User: The target is a TonB family C-terminal domain-containing protein from Flavobacteriaceae.

Target sequence: MLLIGGTVFAQTGVKAEGNTLTTREIAPVWPGCEGSEASKKTCFKQKLVEHLKENYKFPRDAAGKIIRGKAVVSFNIDEEGKVDILKVEGPKKELNEEAKRIILAIPQMKPGERAGKPVPIRYTVPFTF

Starting nanobody, numbered sequentially along its chain: QVQLVESGGGLVQAGGSLRLSCAASGRTSSIAAMGWFRRAPGKEREFVATIILIFDGTFYTDSVKGRFTISRDHAKNTVSLQMNSLRPEDTAVYYCAAQDGISFDPTPENYDYWGQGTRVTVSA

Modelled complex:
Amino acid sequence: MLLIGGTVFAQTGVKAEGNTLTTREIAPVWPGCEGSEASKKTCFKQKLVEHLKENYKFPRDAAGKIIRGKAVVSFNIDEEGKVDILKVEGPKKELNEEAKRIILAIPQMKPGERAGKPVPIRYTVPFTF
Amino acid sequence: QVQLVESGGGLVQAGGSLRLSCAASGRTSSIAAMGWFRRAPGKEREFVATIILIFDGTFYTDSVKGRFTISRDHAKNTVSLQMNSLRPEDTAVYYCAAQDGISFDPTPENYDYWGQGTRVTVSA
């Protein structure tokens, strides 16, 4: 799915933009993922889900009750392979901060590439607490 | 809104297999995850499996790992649960559920949309 002049990385292949040649975007490579490009993409998705699962916590209010609600984090894995938060949306500040914390804990990795050059790759993750 | 319709339930002998399907219709572009819960007679609904649609990431309750596989058909907004090596304790009404966000808290409260359920009976 395309977002704000970019491409959501949900497809194989390359999205053509303007008059440039169609060139495959190579996904970021999560630490420890190996093999073919297809294997590394599958591994990335699995590692991301594992990361979200392992870091997920239920924020609590002052009375100790779990705070429920939704948050959406948009971020890049930038040209250095680091998380760069673009936007955090949701009605509850505590949940927005927790979603942001979980994404910021993603480790630095090999960046995505286009035509042999590192490029930022955008992701959007909706959370339900 | 979103409507979820399950199919594929029925009677099967222990050791057998069954494939459940869930078709989503309506405003489906906002759905972040789809999954399955089940309710055995006299019990509360319990989580079975979920698939996170943006990542195709899957999560299962321990008692079904290695036996059940959740998958999706990207073109049709359809999620399936392949249930192999079925046991009598798998007997339940199986509900499809969907959520607008991703949650790893496997409780019914985190799911926004629900199907009517399809009955699965596993005979000894």
């Amino acid at each position: 799915m395309l977002l704000i002049g970019g491409t959501v990385f949900a497809q194989t292949g390359v999205k053509a933009e303007g008059n440039t040649l169609t060139t495959r975007e190579i996904a970021p490579v999560w630490p420890g993922c190996e093999g073919s490009e297809a294997s590394k993409k599958t591994c990335f998705k699995q590692k991301l889900v594992e990361h979200l699962k392992e870091n997920y916590k239920f924020p609590r209010d002052a009375a100790g009750k779990i705070i429920r609600g939704k948050a959406v984090v948009s971020f890049n894995i930038d040209e250095e392979g680091k998380v760069d938060i673009l936007k955090v949306e949701g009605p509850k500040k505590e949940l927005n901060e927790e979603a942001k914390r979980i994404i910021l804990a993603i480790p630095q990795m090999k960046p995505g590439e286009r035509a042999g050059k590192p490029v930022p790759i955008r992701y959007t993750v909706p959370f339900t607490f | 809104q979103v409507q979820l319709v399950e199919s594929g339930g029925g009677l099967v002998q222990a050791g057998g297999s069954l494939r459940l399907s869930c078709a989503a219709s309506g405003r489906t572009s906002s759905i972040a995850a789809m999954g399955w819960f089940r309710r055995a007679p006299g019990k509360e609904r319990e989580f079975v499996a979920t698939i996170i649609l943006i990542f195709d990431g899957t999560f299962y309750t321990d008692s079904v790992k290695g036996r059940f596989t959740i998958s999706r058909d990207h073109a049709k907004n359809t999620v399936s649960l392949q249930m192999n090596s079925l046991r009598p304790e798998d007997t339940a009404v199986y509900y499809c559920a969907a959520q607008d966000g991703i949650s790893f808290d496997p409780t019914p409260e985190n799911y926004d949309y629900w199907g009517q359920g399809t009955r699965v009976t596993v005979s000894a």

Advisor: Every structure and binding effect described here is predicted by computation rather than measured.

User: Round 1 makes I54R/D100S in the nanobody's CDR2 and CDR3. What happens?

Advisor: Predicted affinity increases greatly, making this the current lead. The binder's D100 only grazes target K70, P126 and T128, whereas S100 hydrogen bonds to K70. Position 54 trades a faint contact with target T124 for faint ones with K45 and Y123, and binder I102 stops resting against target P126. The new hydrogen bond may help, but this round cannot separate the two mutations.

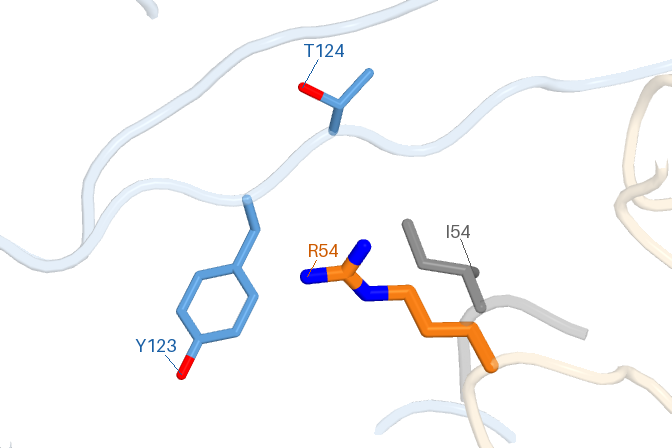
I54R is shown with the old side chain in gray, the new one in orange, and target Y123 and T124 in blue. These views use one predicted model apiece and draw its polar contacts as dashes; only those that persist from model to model count as bonds in the text.

User: What does D56E in CDR2 do in round 2?

Advisor: It scores above the current lead and is carried forward. Glutamate keeps the negative charge and reaches one carbon farther, but neither residue touches the target consistently, so the contacts do not explain the gain.

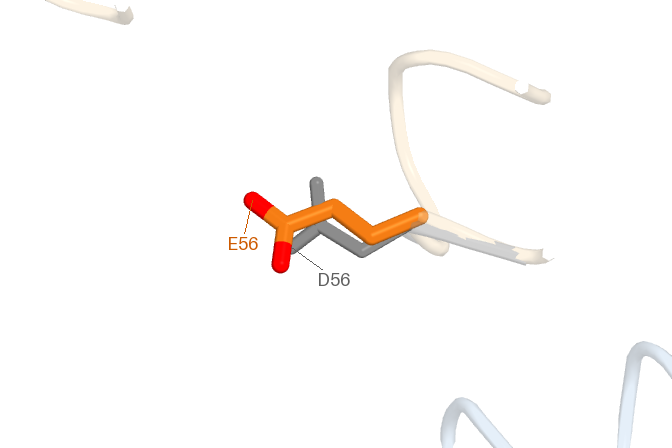
D56E is shown with no target residue close enough to draw.

User: Round 3 tries F104L in CDR3. How does it fare?

Advisor: The calculation strongly disfavors it. The binder's F104 nestles against target L52 and K53 in a helix, and Y56 in the following loop. With leucine, the nanobody cannot be placed reliably. Leucine is also hydrophobic, so the patch probably needs the ring's size and flat face.

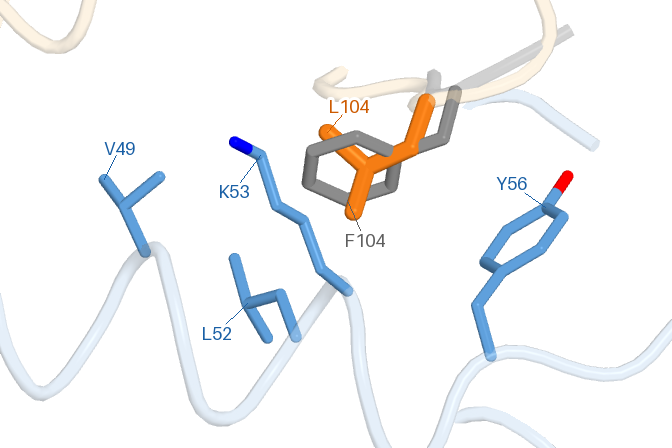
F104L is shown beside target V49, L52, K53 and Y56.

User: And R54I in round 4, which restores the starting residue?

Advisor: Predicted affinity decreases sharply, so R54 stays. In the current lead, this arginine hydrogen bonds to the backbone of target T124. Isoleucine's side chain cannot do so and merely skims T124 and P126, while binder F55 loses its contact with target K45. Arginine therefore matters individually here, perhaps by steadying CDR2 against the target.

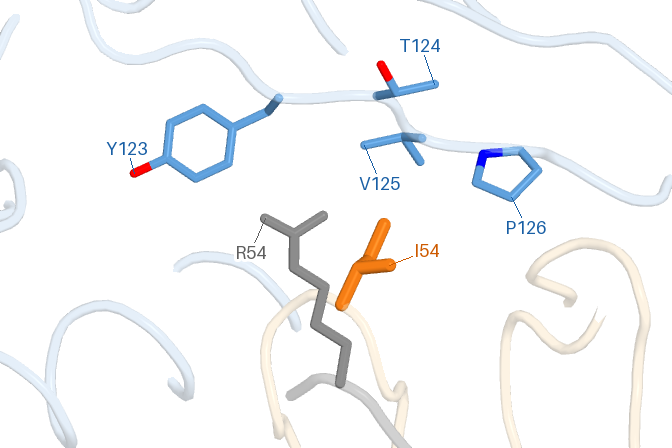
R54I appears alongside target Y123, T124, V125 and P126.

User: Round 5 makes I102V in CDR3. What is the result?

Advisor: It scores far below the current lead. Both residues form backbone hydrogen bonds with P126 and T128 in a target strand, so the contacts leave the drop unexplained. Valine is one carbon smaller and might fill the space less well.

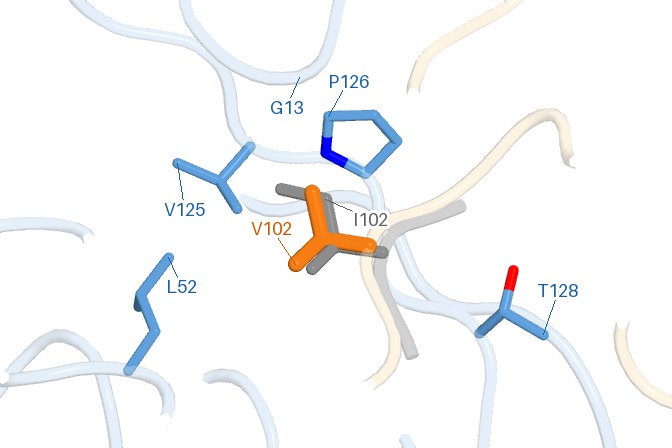
I102V is drawn with target G13, L52, V125, P126 and T128.

User: What about G101E, next door, in round 6?

Advisor: It is heavily disfavored by the calculation. The binder's G101 hydrogen bonds through its backbone to target T128, and the glutamate variant has no dependable bound arrangement. A side chain may crowd the target strand or restrict a backbone shape that glycine adopts easily.

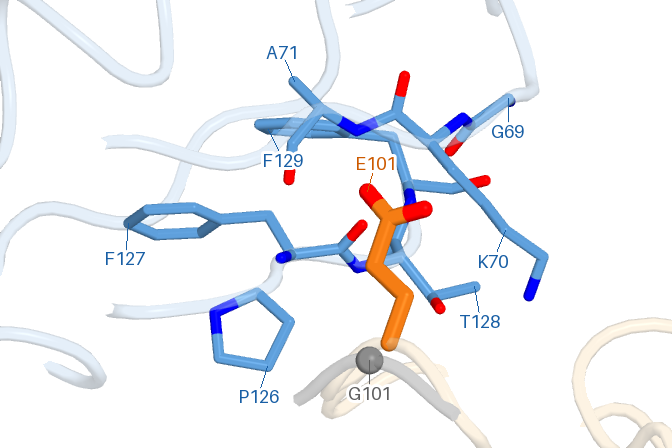
G101E is laid onto the earlier design's pose, near target K70, P126, F127 and T128.

User: Round 7 tries G101F. How does that compare?

Advisor: This too scores far below the current lead. The binding geometry becomes uncertain, leaving no assurance that the backbone bond to target T128 survives. Since acidic and aromatic replacements both do poorly, space or backbone shape is a likelier cause than charge.

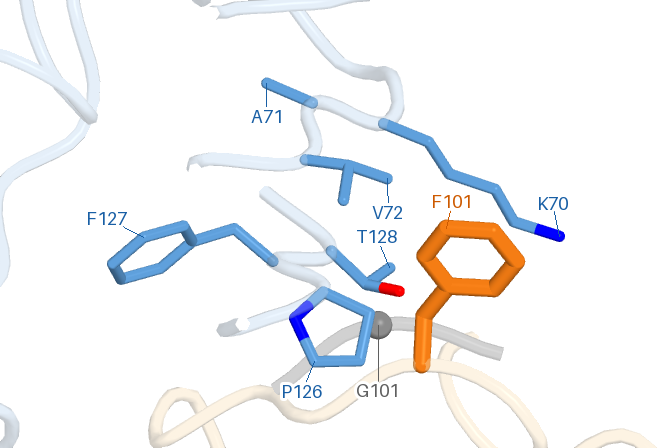
G101F is shown among target K70, A71, V72, P126, F127 and T128.

User: What does round 8's D105Y in CDR3 give?

Advisor: A large decrease in predicted affinity. The binder's D105 lies against target F58 and forms a salt bridge with target R68. Tyrosine keeps the F58 contact but, being neutral, loses the bridge, and its ring apparently offers too little in return.

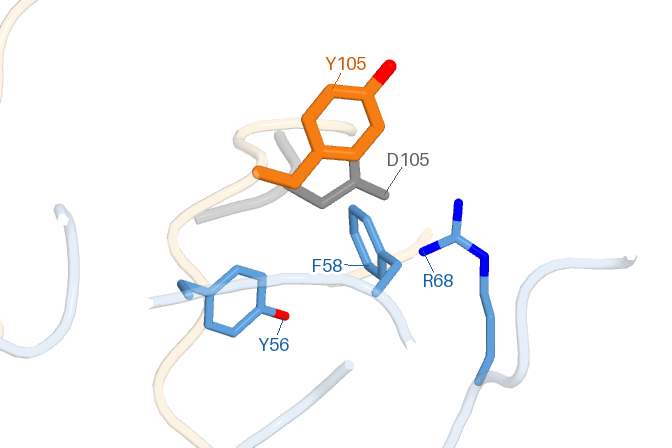
D105Y appears with target Y56, F58 and R68.

User: Round 9 introduces N110F, also in CDR3. What follows?

Advisor: The calculation favors it, and it becomes the current lead. Where N110 leans on target T128, F110 meets target F58, R68 and F129. The ring plausibly suits these two aromatic residues and the arginine's long side chain. Polar contacts shift too: target R68 now forms its salt bridge with binder E109 instead of D105, and binder S103 loses its hydrogen bond to the backbone of target T128.

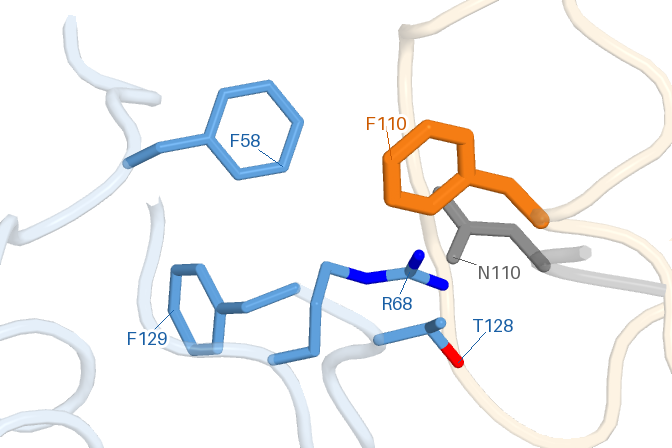
N110F is shown beside target F58, R68, T128 and F129.

User: How does F104H do in round 10?

Advisor: It scores far below the current lead. Phenylalanine's fit against target L52, K53 and Y56 gives way to a complex that cannot be modelled with confidence. Histidine is aromatic but smaller and more polar, which suggests that a ring alone is insufficient.

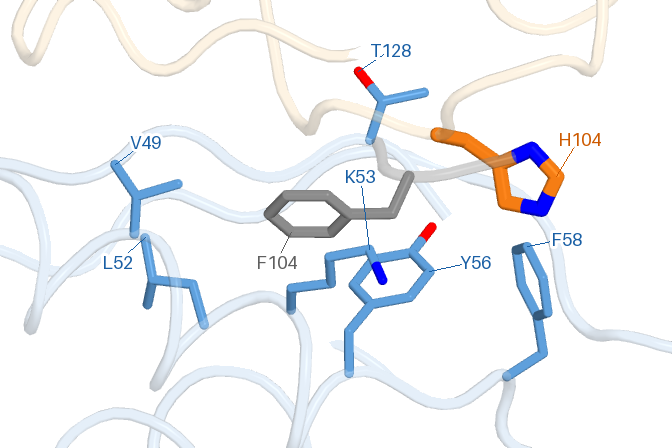
F104H is overlaid on the earlier design's pose, with target residues including L52, K53 and Y56.

User: Round 11 tries F104L again, now with F110 present. What happens?

Advisor: Predicted affinity again decreases steeply. No trustworthy placement emerges once the ring facing target L52, K53 and Y56 is gone. The binder's F110 evidently cannot compensate for losing F104.

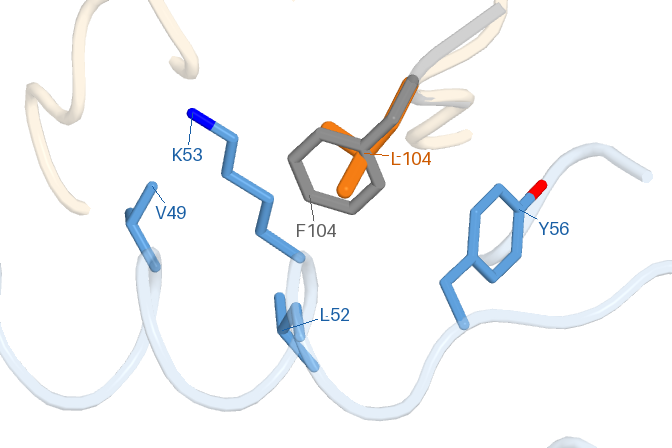
F104L is drawn with target V49, L52, K53 and Y56.

User: Round 12 combines CDR1 and CDR3 mutations, A32L/F110L. What is the outcome?

Advisor: The pair is strongly disfavored by the calculation. In the current lead, A32 just brushes target P126, while F110 sits against target F58, R68 and F129. The variant's position on the target is uncertain. Added bulk at 32, the missing ring at 110, or both could be responsible.

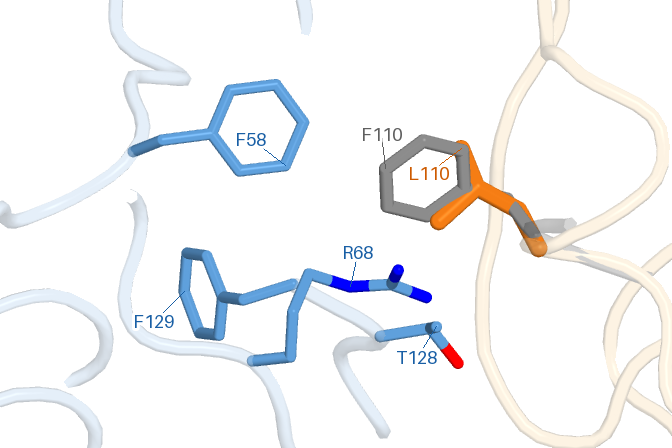
F110L is laid onto the earlier design's pose beside target F58, R68, T128 and F129.

User: And I52M in CDR2, in round 13?

Advisor: It scores far below the current lead. Both side chains touch V49 in the target's helix, so the contacts offer no clear reason. Branched isoleucine may fit more snugly than flexible methionine.

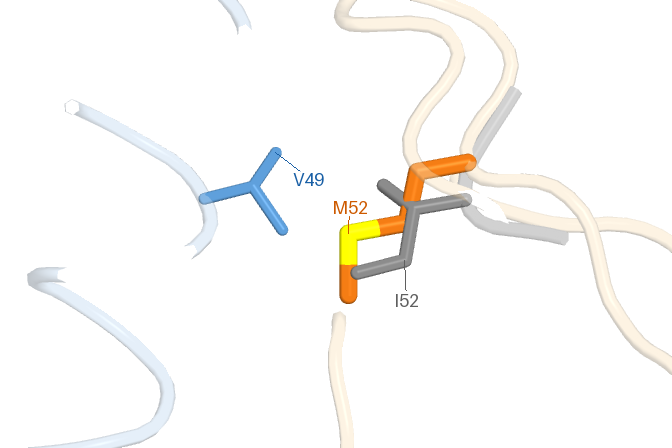
I52M is shown next to target V49.

User: Round 14 makes F55L/G101V, in CDR2 and CDR3. How does it fare?

Advisor: Predicted affinity decreases greatly. The binder's F55 covers target K45, L48 and V49, and its G101 hydrogen bonds to target T128. With both replaced, no convincing complex is predicted. The earlier glycine substitutions make G101V a suspect, but neither mutation is tested alone.

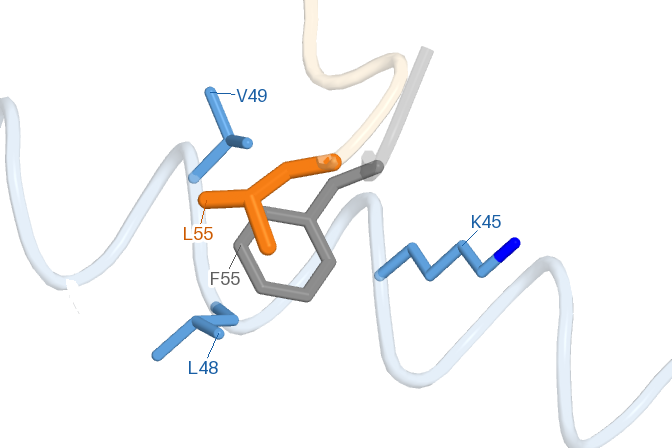
F55L appears with target K45, L48 and V49.

User: What does D105M do in round 15?

Advisor: It scores below the current lead and is not kept. Aspartate and methionine both contact target F58, and binder D105 has already given up its salt bridge, so the contacts do not account for the decrease. A negative charge near target R68 may still help, which would also fit the D105Y result.

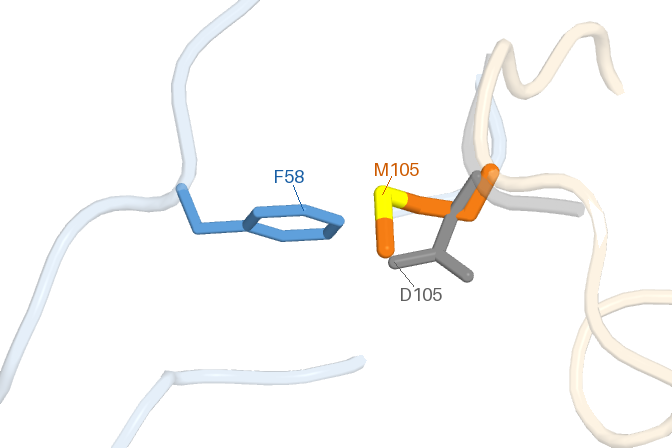
D105M is shown beside target F58.

User: Which design is best overall?

Advisor: The one from round 9, carrying I54R/D56E/D100S/N110F. It scores far above the starting nanobody, and its interface is predicted with confidence.

Final sequence: QVQLVESGGGLVQAGGSLRLSCAASGRTSSIAAMGWFRRAPGKEREFVATIILRFEGTFYTDSVKGRFTISRDHAKNTVSLQMNSLRPEDTAVYYCAAQSGISFDPTPEFYDYWGQGTRVTVSA

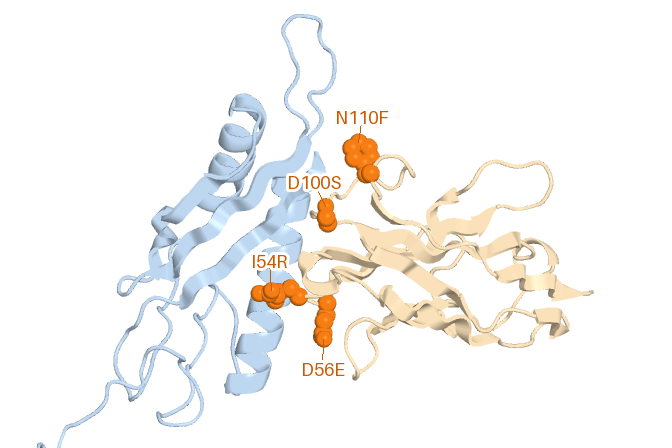
The whole final complex shows the target in pale blue and the binder in pale orange, with side chains that differ from the start as orange spheres.

User: What does this target want from a binder?

Advisor: The predictions favor a CDR3 whose backbone pairs with the target strand at P126 and T128, using glycine at binder position 101 and isoleucine at 102. They also favor hydrophobic cover for the target's helix: binder I52, F55 and F59 gather around target V49, and binder F104 meets target L52, K53 and Y56. Another phenylalanine, at binder position 110, suits target F58, R68 and F129.

Polar partners complete the modelled interface. Binder S100 and D112 engage target K70, binder E109 pairs with target R68, and binder S103 hydrogen bonds to target Y56. The calculation also prefers R54, E56 and D105 in the binder, for less certain reasons.

The binder changes it disfavors are a bulky side chain at 101, a smaller or more polar residue at 104, a large neutral one at 105, and isoleucine at 54. Even the conservative I52M and I102V sharply lower predicted affinity, so side-chain shape appears to matter here as well as hydrophobicity.